A histidine stands at one end of this site on a hemophore-related protein from Nocardia pseudobrasiliensis, offering a binder both a ring to lie against and a hydrogen-bonding partner. Beside it runs a mostly helical surface of nonpolar side chains, edged with lysines, glutamates and glutamines.

Target sequence: MISMRARFTRTVLTLGGLAAATTVLVSGTAAADSVDVMDAVFNADCNYNQVDLAMQGDPVAAVLRDQLPQEKKDELKAIMDTPLSDRQEKINAHRQQIEEKVRTDPEAAALINDPKMDQVREMFGRVAQNCAAQPK

Starting design, a 64-residue minibinder: DKIEEIIKIISIIILALYPFFEFLDFWSEDKNEDKGGKKKKSRELFRKIIDKLIADVAKELLNN

Here is the predicted structure of the unmutated complex.
């Protein structure tokens, strides 16, 4: 009895609620954080020094930072020191590549949509939120 | 409880390395780099990080 009502509610919300939510989400989710795990960081209006300081201030991201070889830190610096407006084309292209991979590869979809990956998104989300407070 | 927190953090870091290295490699692809050589180098660096993290966890277990 309850599962039939819940299924009706979910179906109606999907059709009607998605239309309204999609309008708001399209306006508010241009930096889509659910598909491309890295979108939050690379869409942040921060340079490398700000991101590096934000990582050092986060208990989890500090461990990641400490594990990165200098080569990977240099690659991150090249991205983050590129002005945000100049990053957008590659960020969007990467998101489209990940979206296509999720549509066509069930293993990629399982990884990207795994609840454990949400902890990774939360870590990078904290870094992206906190880097704006750091000196340039 | 301390060991559990360390394992949780290491699990997040291991899982984060995949999208992080993949994006960095994607960003570099347009710079006339050897894609096969670059991906092999990234896998070797990834493996070294994983081995180090496993050794660090084992060290914590022994010190506990």
């Amino acid at each position: 009895m309850i599962s039939m009502r819940a299924r009706f509610t979910r179906t109606v919300l999907t059709l009607g609620g998605l239309a309204a939510a999609t309008t708001v989400l399209v306006s508010g989710t241009a930096a889509a954080d659910s598909v491309d795990v890295m979108d939050a960081v690379f869409n942040a209006d921060c340079n490398y020094n700000q991101v590096d300081l934000a990582m050092q201030g986060d208990p989890v991201a500090a461990v990641l930072r400490d594990q990165l070889p200098q080569e990977k830190k240099d690659e991150l610096k090249a991205i983050m020191d590129t002005p945000l407006s100049d990053r957008q084309e590659k960020i969007n292209a990467h998101r489209q590549q990940i979206e296509e991979k999720v549509r066509t590869d069930p293993e990629a979809a399982a990884l990207i949509n795994d609840p454990k990956m949400d902890q990774v998104r939360e870590m990078f989300g904290r870094v992206a939120q906190n880097c704006a407070a750091q000196p340039k | 409880d301390k060991i559990e927190e360390i394992i949780k953090i290491i699990s997040i870091i291991i899982l984060a390395l995949y999208p992080f290295f993949e994006f960095l490699d994607f960003w570099s692809e347009d710079k006339n780099e050897d894609k096969g050589g670059k991906k092999k180098k990234s896998r070797e660096l990834f493996r070294k990080i994983i081995d180090k993290l496993i050794a660090d966890v084992a060290k914590e277990l022994l010190n506990n």

The binder's first helix lay along the nonpolar surface, while its second met the polar edge around the target's Gln67, Pro69 and Lys72. Each variant was made from the best design so far, called the parent, and compared with it. All structures and binding changes here were computed, and none was confirmed by measurement.

## Glu22→Pro

Modeling suggested that, upon Glu22→Pro, the binder lost much of its affinity. Glu22, in the first helix, had rested against the target's His94 and hydrogen-bonded to both it and Gln97. The variant had no reliable bound structure. Proline cannot make those side-chain bonds and lacks the backbone NH that a helix uses, so it may have disturbed both the contact and the helix.

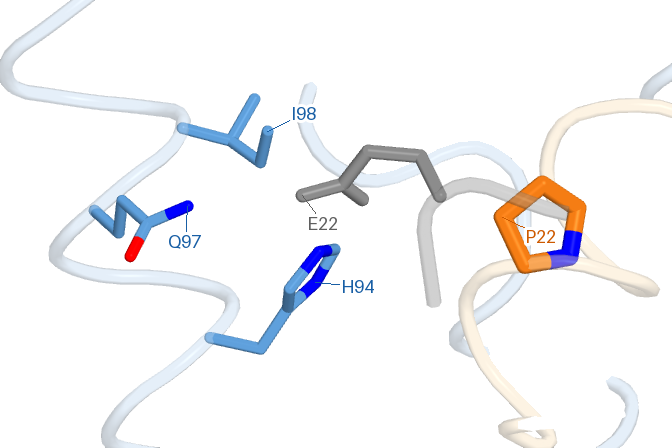
Glu22→Pro laid onto the parent's pose near His94 and Gln97, with the old side chain gray, the new one orange and the target's residues blue. Only one of the repeated predictions is pictured each time, with dashes for its possible hydrogen bonds; the text goes by what most predictions agree on, which may be fewer bonds.

## Ile49→Trp

As a result of Ile49→Trp, predicted affinity fell sharply. Ile49, in the second helix, had sat against the target's Gln67, and with tryptophan there the binder could not be placed with confidence. The much larger ring may not have fitted, though one modest contact hardly explains so large a loss.

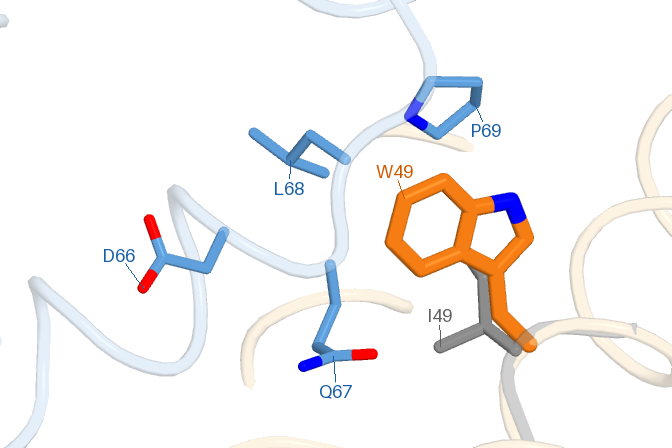
Ile49→Trp laid onto the parent's pose, beside the target's Gln67, Leu68 and Pro69.

## Phe23→Arg

Benchmarked against the parent, Phe23→Arg ranked far lower for predicted binding. The binder's Phe23 had nestled among the target's Met38, Phe42, Ile79, Ile91 and His94, and no trustworthy pose emerged without it. Arginine is costly to bury, and this largely greasy pocket probably offered too little to compensate its charge.

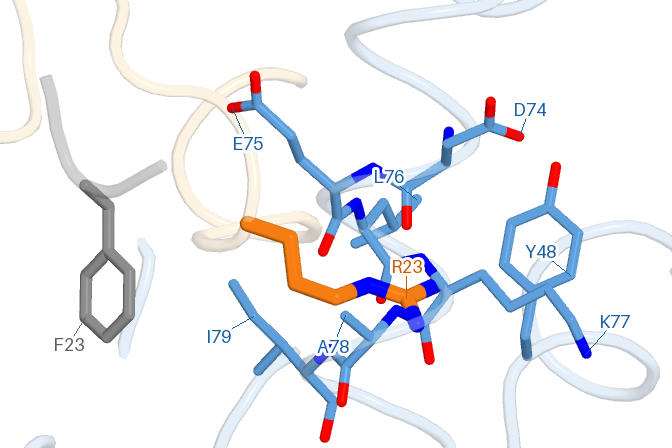
Phe23→Arg laid onto the parent's pose, with the target's Glu75, Leu76 and Ile79.

## Trp27→Tyr

Trp27→Tyr appeared inconsequential for predicted binding, and the parent was kept. At the end of the first helix, tyrosine preserved tryptophan's packing against the target's Ile79, Arg87 and Lys90, along with the backbone hydrogen bond to Lys90. It no longer reached Thr82, and the binder's Phe26 and Asp30 lost touch with Lys90, including Asp30's salt bridge. A smaller aromatic ring seemed to be enough.

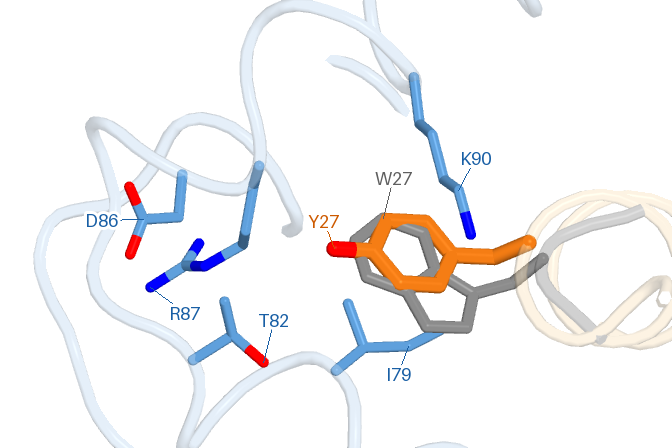
Trp27→Tyr among the target's Ile79, Thr82, Arg87 and Lys90.

## Ile9→Leu/Trp27→Asp

With Ile9→Leu/Trp27→Asp, the complex was predicted to form far less readily. Ile9 had touched the target's Val63 near one end of the first helix, and Trp27 had covered Ile79 and its neighbors at the other. The variant's position was left uncertain. Exchanging a broad ring for a short, charged side chain is the likelier cause, but the mutations were not tested separately.

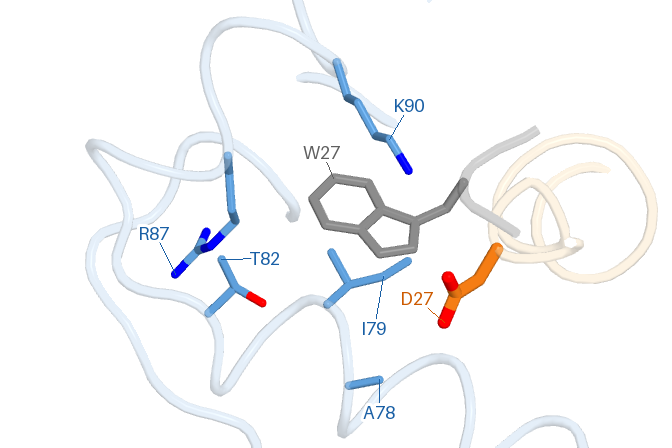
Trp27→Asp laid onto the parent's pose, near the target's Ile79, Arg87 and Lys90.

## Ile49→Arg

The Ile49→Arg variant was expected to bind much less tightly than the parent. As with tryptophan, replacing the isoleucine that leaned on the target's Gln67 left no dependable pose. The two replacements differ in chemistry but both extend farther than isoleucine, which suggests a need for something compact and nonpolar, possibly to hold the binder's own helices together too.

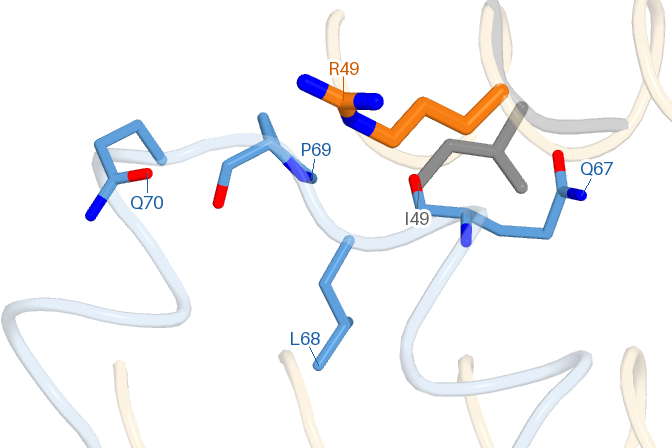
Ile49→Arg laid onto the parent's pose, alongside the target's Gln67, Leu68 and Pro69.

## Glu22→Ser

Modeling suggested that Glu22→Ser cost the binder affinity, though less than proline had. Serine gave up glutamate's contacts with the target's His94 and made only a backbone hydrogen bond with Gln97. The binder shifted: its Pro19 gained a backbone hydrogen bond to His94 and Ala16 met Leu64, but Ile9, Ile12 and Phe23 slipped off Val63, Val60 and Met38, respectively. Since both replacements fared poorly, glutamate's long polar reach probably helped keep the helix aligned.

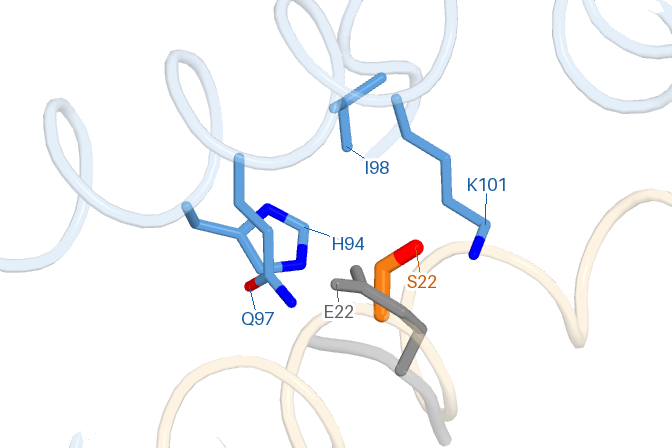
Glu22→Ser next to the target's His94 and Gln97.

## Ile12→Asn

Following Ile12→Asn, computed affinity dropped steeply. The first helix's Ile12 had fitted against the target's Val60, Gln119 and Val120, whereas the variant found no convincing placement. Asparagine is similar in size but polar, and the valines could not have replaced the hydrogen bonds its amide makes with water.

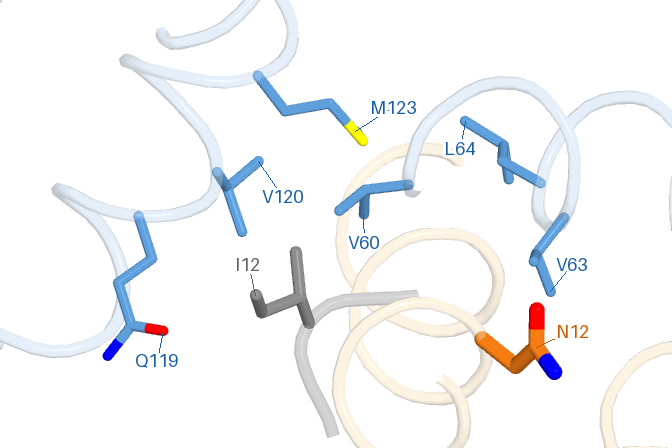
Ile12→Asn laid onto the parent's pose, among the target's Val60, Gln119 and Val120.

## Leu45→Gln/Lys52→Arg

Set against the parent, Leu45→Gln/Lys52→Arg ranked higher for predicted binding and became the new parent. Both positions lie in the second helix. Leu45 had rested on the target's Pro69, while glutamine hydrogen-bonded to Glu71. Arg52 kept lysine's hydrogen bond to Gln67 and also reached that residue's backbone. Elsewhere, the binder's Phe20 met Phe124, and its Lys38 lost a salt bridge to Glu75. The added hydrogen bonds plausibly suited this polar edge, but neither mutation can be credited alone.

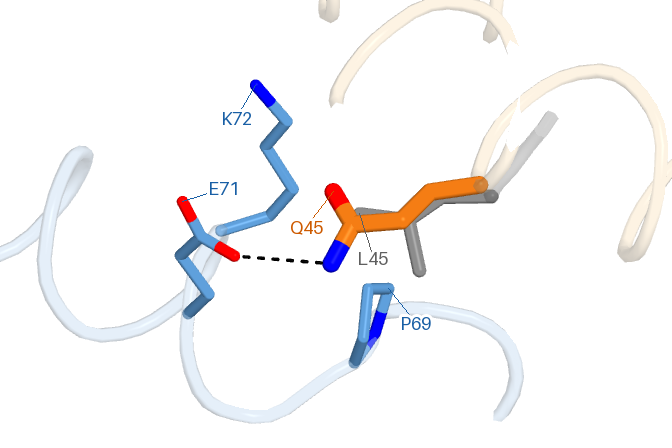
Leu45→Gln near the target's Pro69, Glu71 and Lys72.

## Leu15→Lys/Arg52→Glu

Leu15→Lys/Arg52→Glu appeared highly detrimental to predicted binding, and no credible pose remained. The binder's Leu15 had lain against the target's Lys116 and Met117, so lysine there risked putting like charges together. Glutamate at position 52 could not donate hydrogen bonds to Gln67 as arginine had. Either change, or both, could have been responsible.

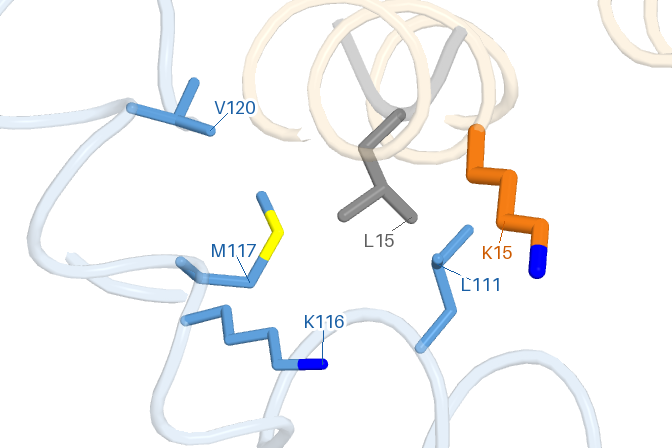
Leu15→Lys near the target's Leu111, Lys116 and Met117.

## Phe20→Leu

With Phe20→Leu, the complex was predicted to form more readily, and the mutation was carried forward. In the first helix, Phe20 had touched the target's Met38, Leu68, Leu76 and Phe124. Leucine kept Met38 and Leu68, let go of Leu76 and Phe124, and picked up Leu64. The binder's Phe21 also settled onto Leu68, while Leu15 left Met117. A smaller, more flexible nonpolar side chain may have let the helix seat more comfortably.

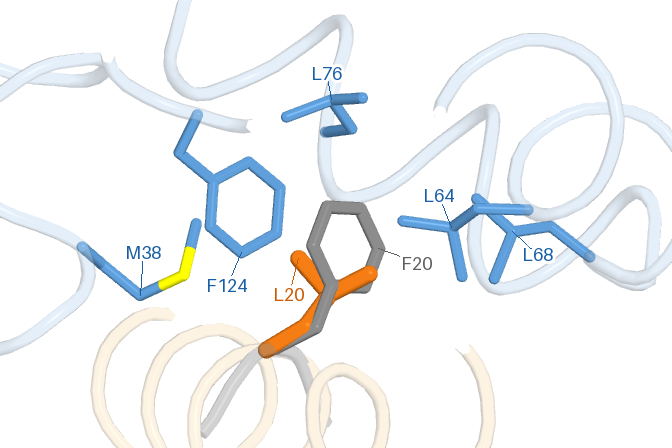
Phe20→Leu among the target's Met38, Leu64, Leu68, Leu76 and Phe124.

## Pro19→Leu

The Pro19→Leu variant was expected to bind about as well as the parent and was not adopted. Proline had touched the target's Val37 and Met38; leucine kept Val37 and traded Met38 for Met117. Along the same helix, the binder's Ser11, Leu15 and Ala16 gained Lys116, Val120 and Leu64, respectively, while Ile9 left Val63, Ile12 left Val60 and Ala16 left Val120. The gains and losses apparently balanced.

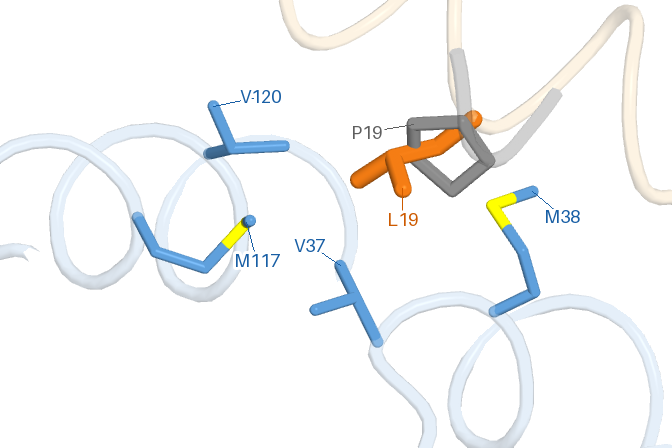
Pro19→Leu near the target's Val37, Met38 and Met117, with the old binder laid onto the new pose.

## Ile13→Thr/Glu22→Pro

Modeling suggested that Ile13→Thr/Glu22→Pro stripped away much of the binder's affinity. Ile13 had covered the target's Val60, Val63 and Leu64, and Glu22 had been hydrogen-bonded to His94. No pose could be trusted afterward. Threonine's hydroxyl might sit badly on that nonpolar patch, but proline alone had been very damaging in an earlier parent, so this variant revealed little about position 13.

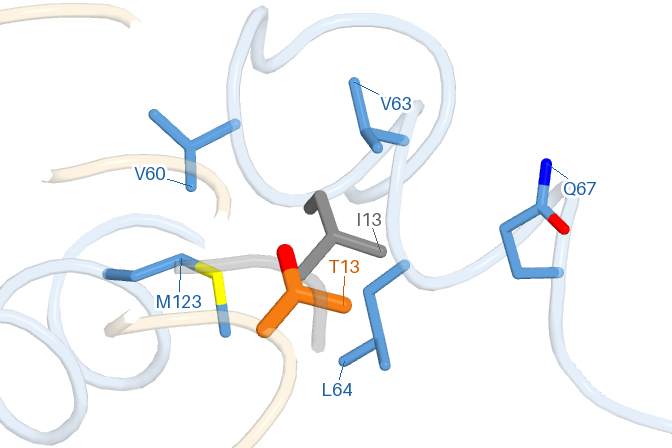
Ile13→Thr beside the target's Val60, Val63 and Leu64.

## Ala16→Gly

After Ala16→Gly, predicted affinity held about steady, and the parent stayed. Alanine's methyl group had pressed against the target's Val120 and Phe124, whereas glycine only grazed them and Leu64. The binder's Ile12 gained Met123 and Leu17 gained Gln67, while Ile9 lost Val63. Neighboring side chains may have made up for the missing methyl.

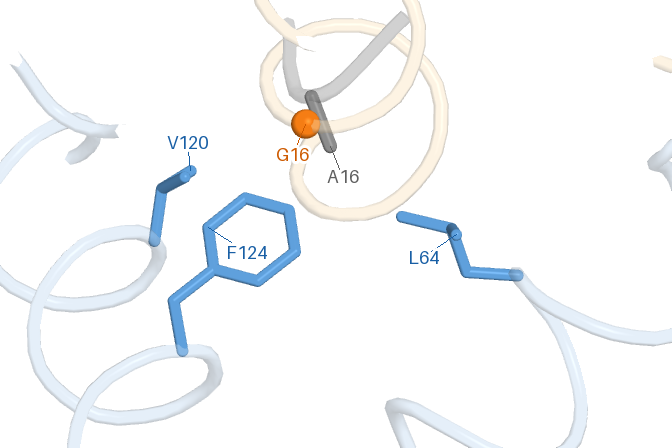
Ala16→Gly near the target's Leu64, Val120 and Phe124, with the old binder laid onto the new pose.

## Phe23→Ser/Arg52→Leu

Compared with the parent, Phe23→Ser/Arg52→Leu ranked far lower for predicted binding, with no reliable bound arrangement. Serine was too small to fill the pocket that Phe23 had occupied among the target's Asp36, Met38, Phe42, Ile79, Ile91 and His94, and leucine could not reproduce Arg52's hydrogen bond to Gln67. The earlier result with arginine at position 23 points toward the lost ring, though the two effects cannot be separated here.

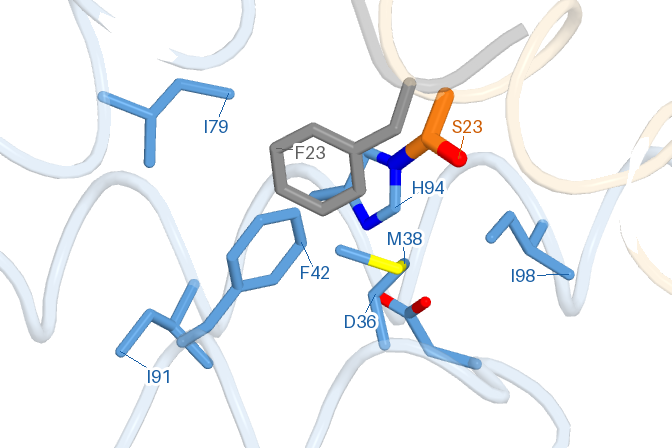
Phe23→Ser among the target's Met38, Phe42, Ile79, Ile91 and His94.

## Lys41→Arg

Lys41→Arg appeared beneficial to predicted binding and was kept. Lys41, in the second helix, had made no lasting contact with the target, but arginine lay against the target's Glu71 and formed a salt bridge with it. The charge was unchanged, so the gain probably came from arginine's longer reach and its flat guanidinium group, which pairs well with a carboxylate.

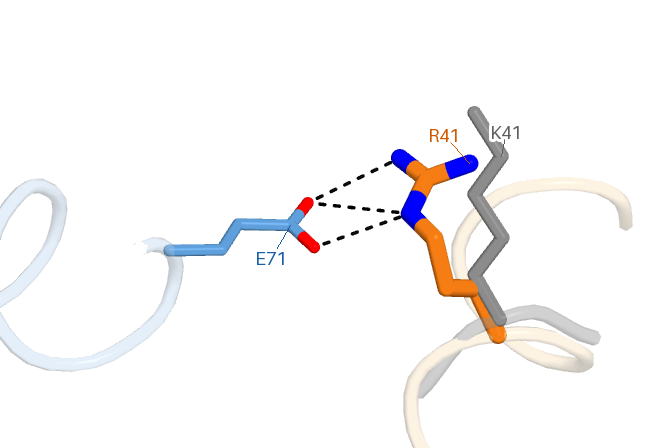
Lys41→Arg beside the target's Glu71.

## Ile13→Val

With Ile13→Val, the complex was predicted to form about as readily, so isoleucine stayed. Valine, shorter by a carbon, still met the target's Val63 and Leu64 but no longer reached Val60. Keeping a branched, nonpolar side chain on most of the patch seemed sufficient.

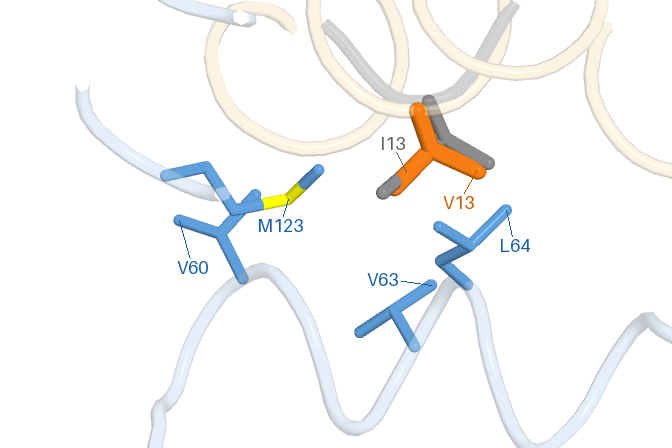
Ile13→Val against the target's Val60, Val63 and Leu64.

## The final design and the target's preferences

The best design carried Phe20→Leu/Lys41→Arg/Leu45→Gln/Lys52→Arg. Its predicted binding was far better than that of the starting design, and its interface was modeled with confidence.

Final sequence: DKIEEIIKIISIIILALYPLFEFLDFWSEDKNEDKGGKKKRSREQFRKIIDRLIADVAKELLNN

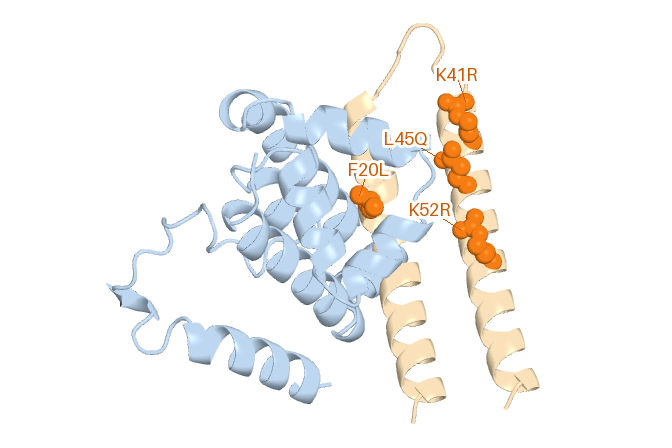
The final complex, with the target pale blue, the binder pale orange and the side chains that differ from the start shown as orange spheres.

The predictions favor a largely nonpolar face on the binder's first helix: Ile12 against the target's Val60 and Val120, isoleucine or valine at 13 against Val63 and Leu64, leucine over phenylalanine at 20, and Phe23 in the pocket by Phe42 and Ile91. Either tryptophan or tyrosine served at 27, and positions 16 and 19 allowed some variation. The target's His94 and Gln97 were best met by glutamate at 22.

On the second helix, the predictions favor a compact Ile49 against the target's Gln67, flanked by long polar side chains: Arg41 for a salt bridge to Glu71, and Gln45 and Arg52, supported only as a pair, for hydrogen bonds to Glu71 and Gln67. They argue against polar or charged residues at 12 and 23, proline or serine at 22, and larger side chains at 49. Aspartate at 27, lysine at 15, and glutamate or leucine at 52 also call for caution, although each was seen only alongside another mutation.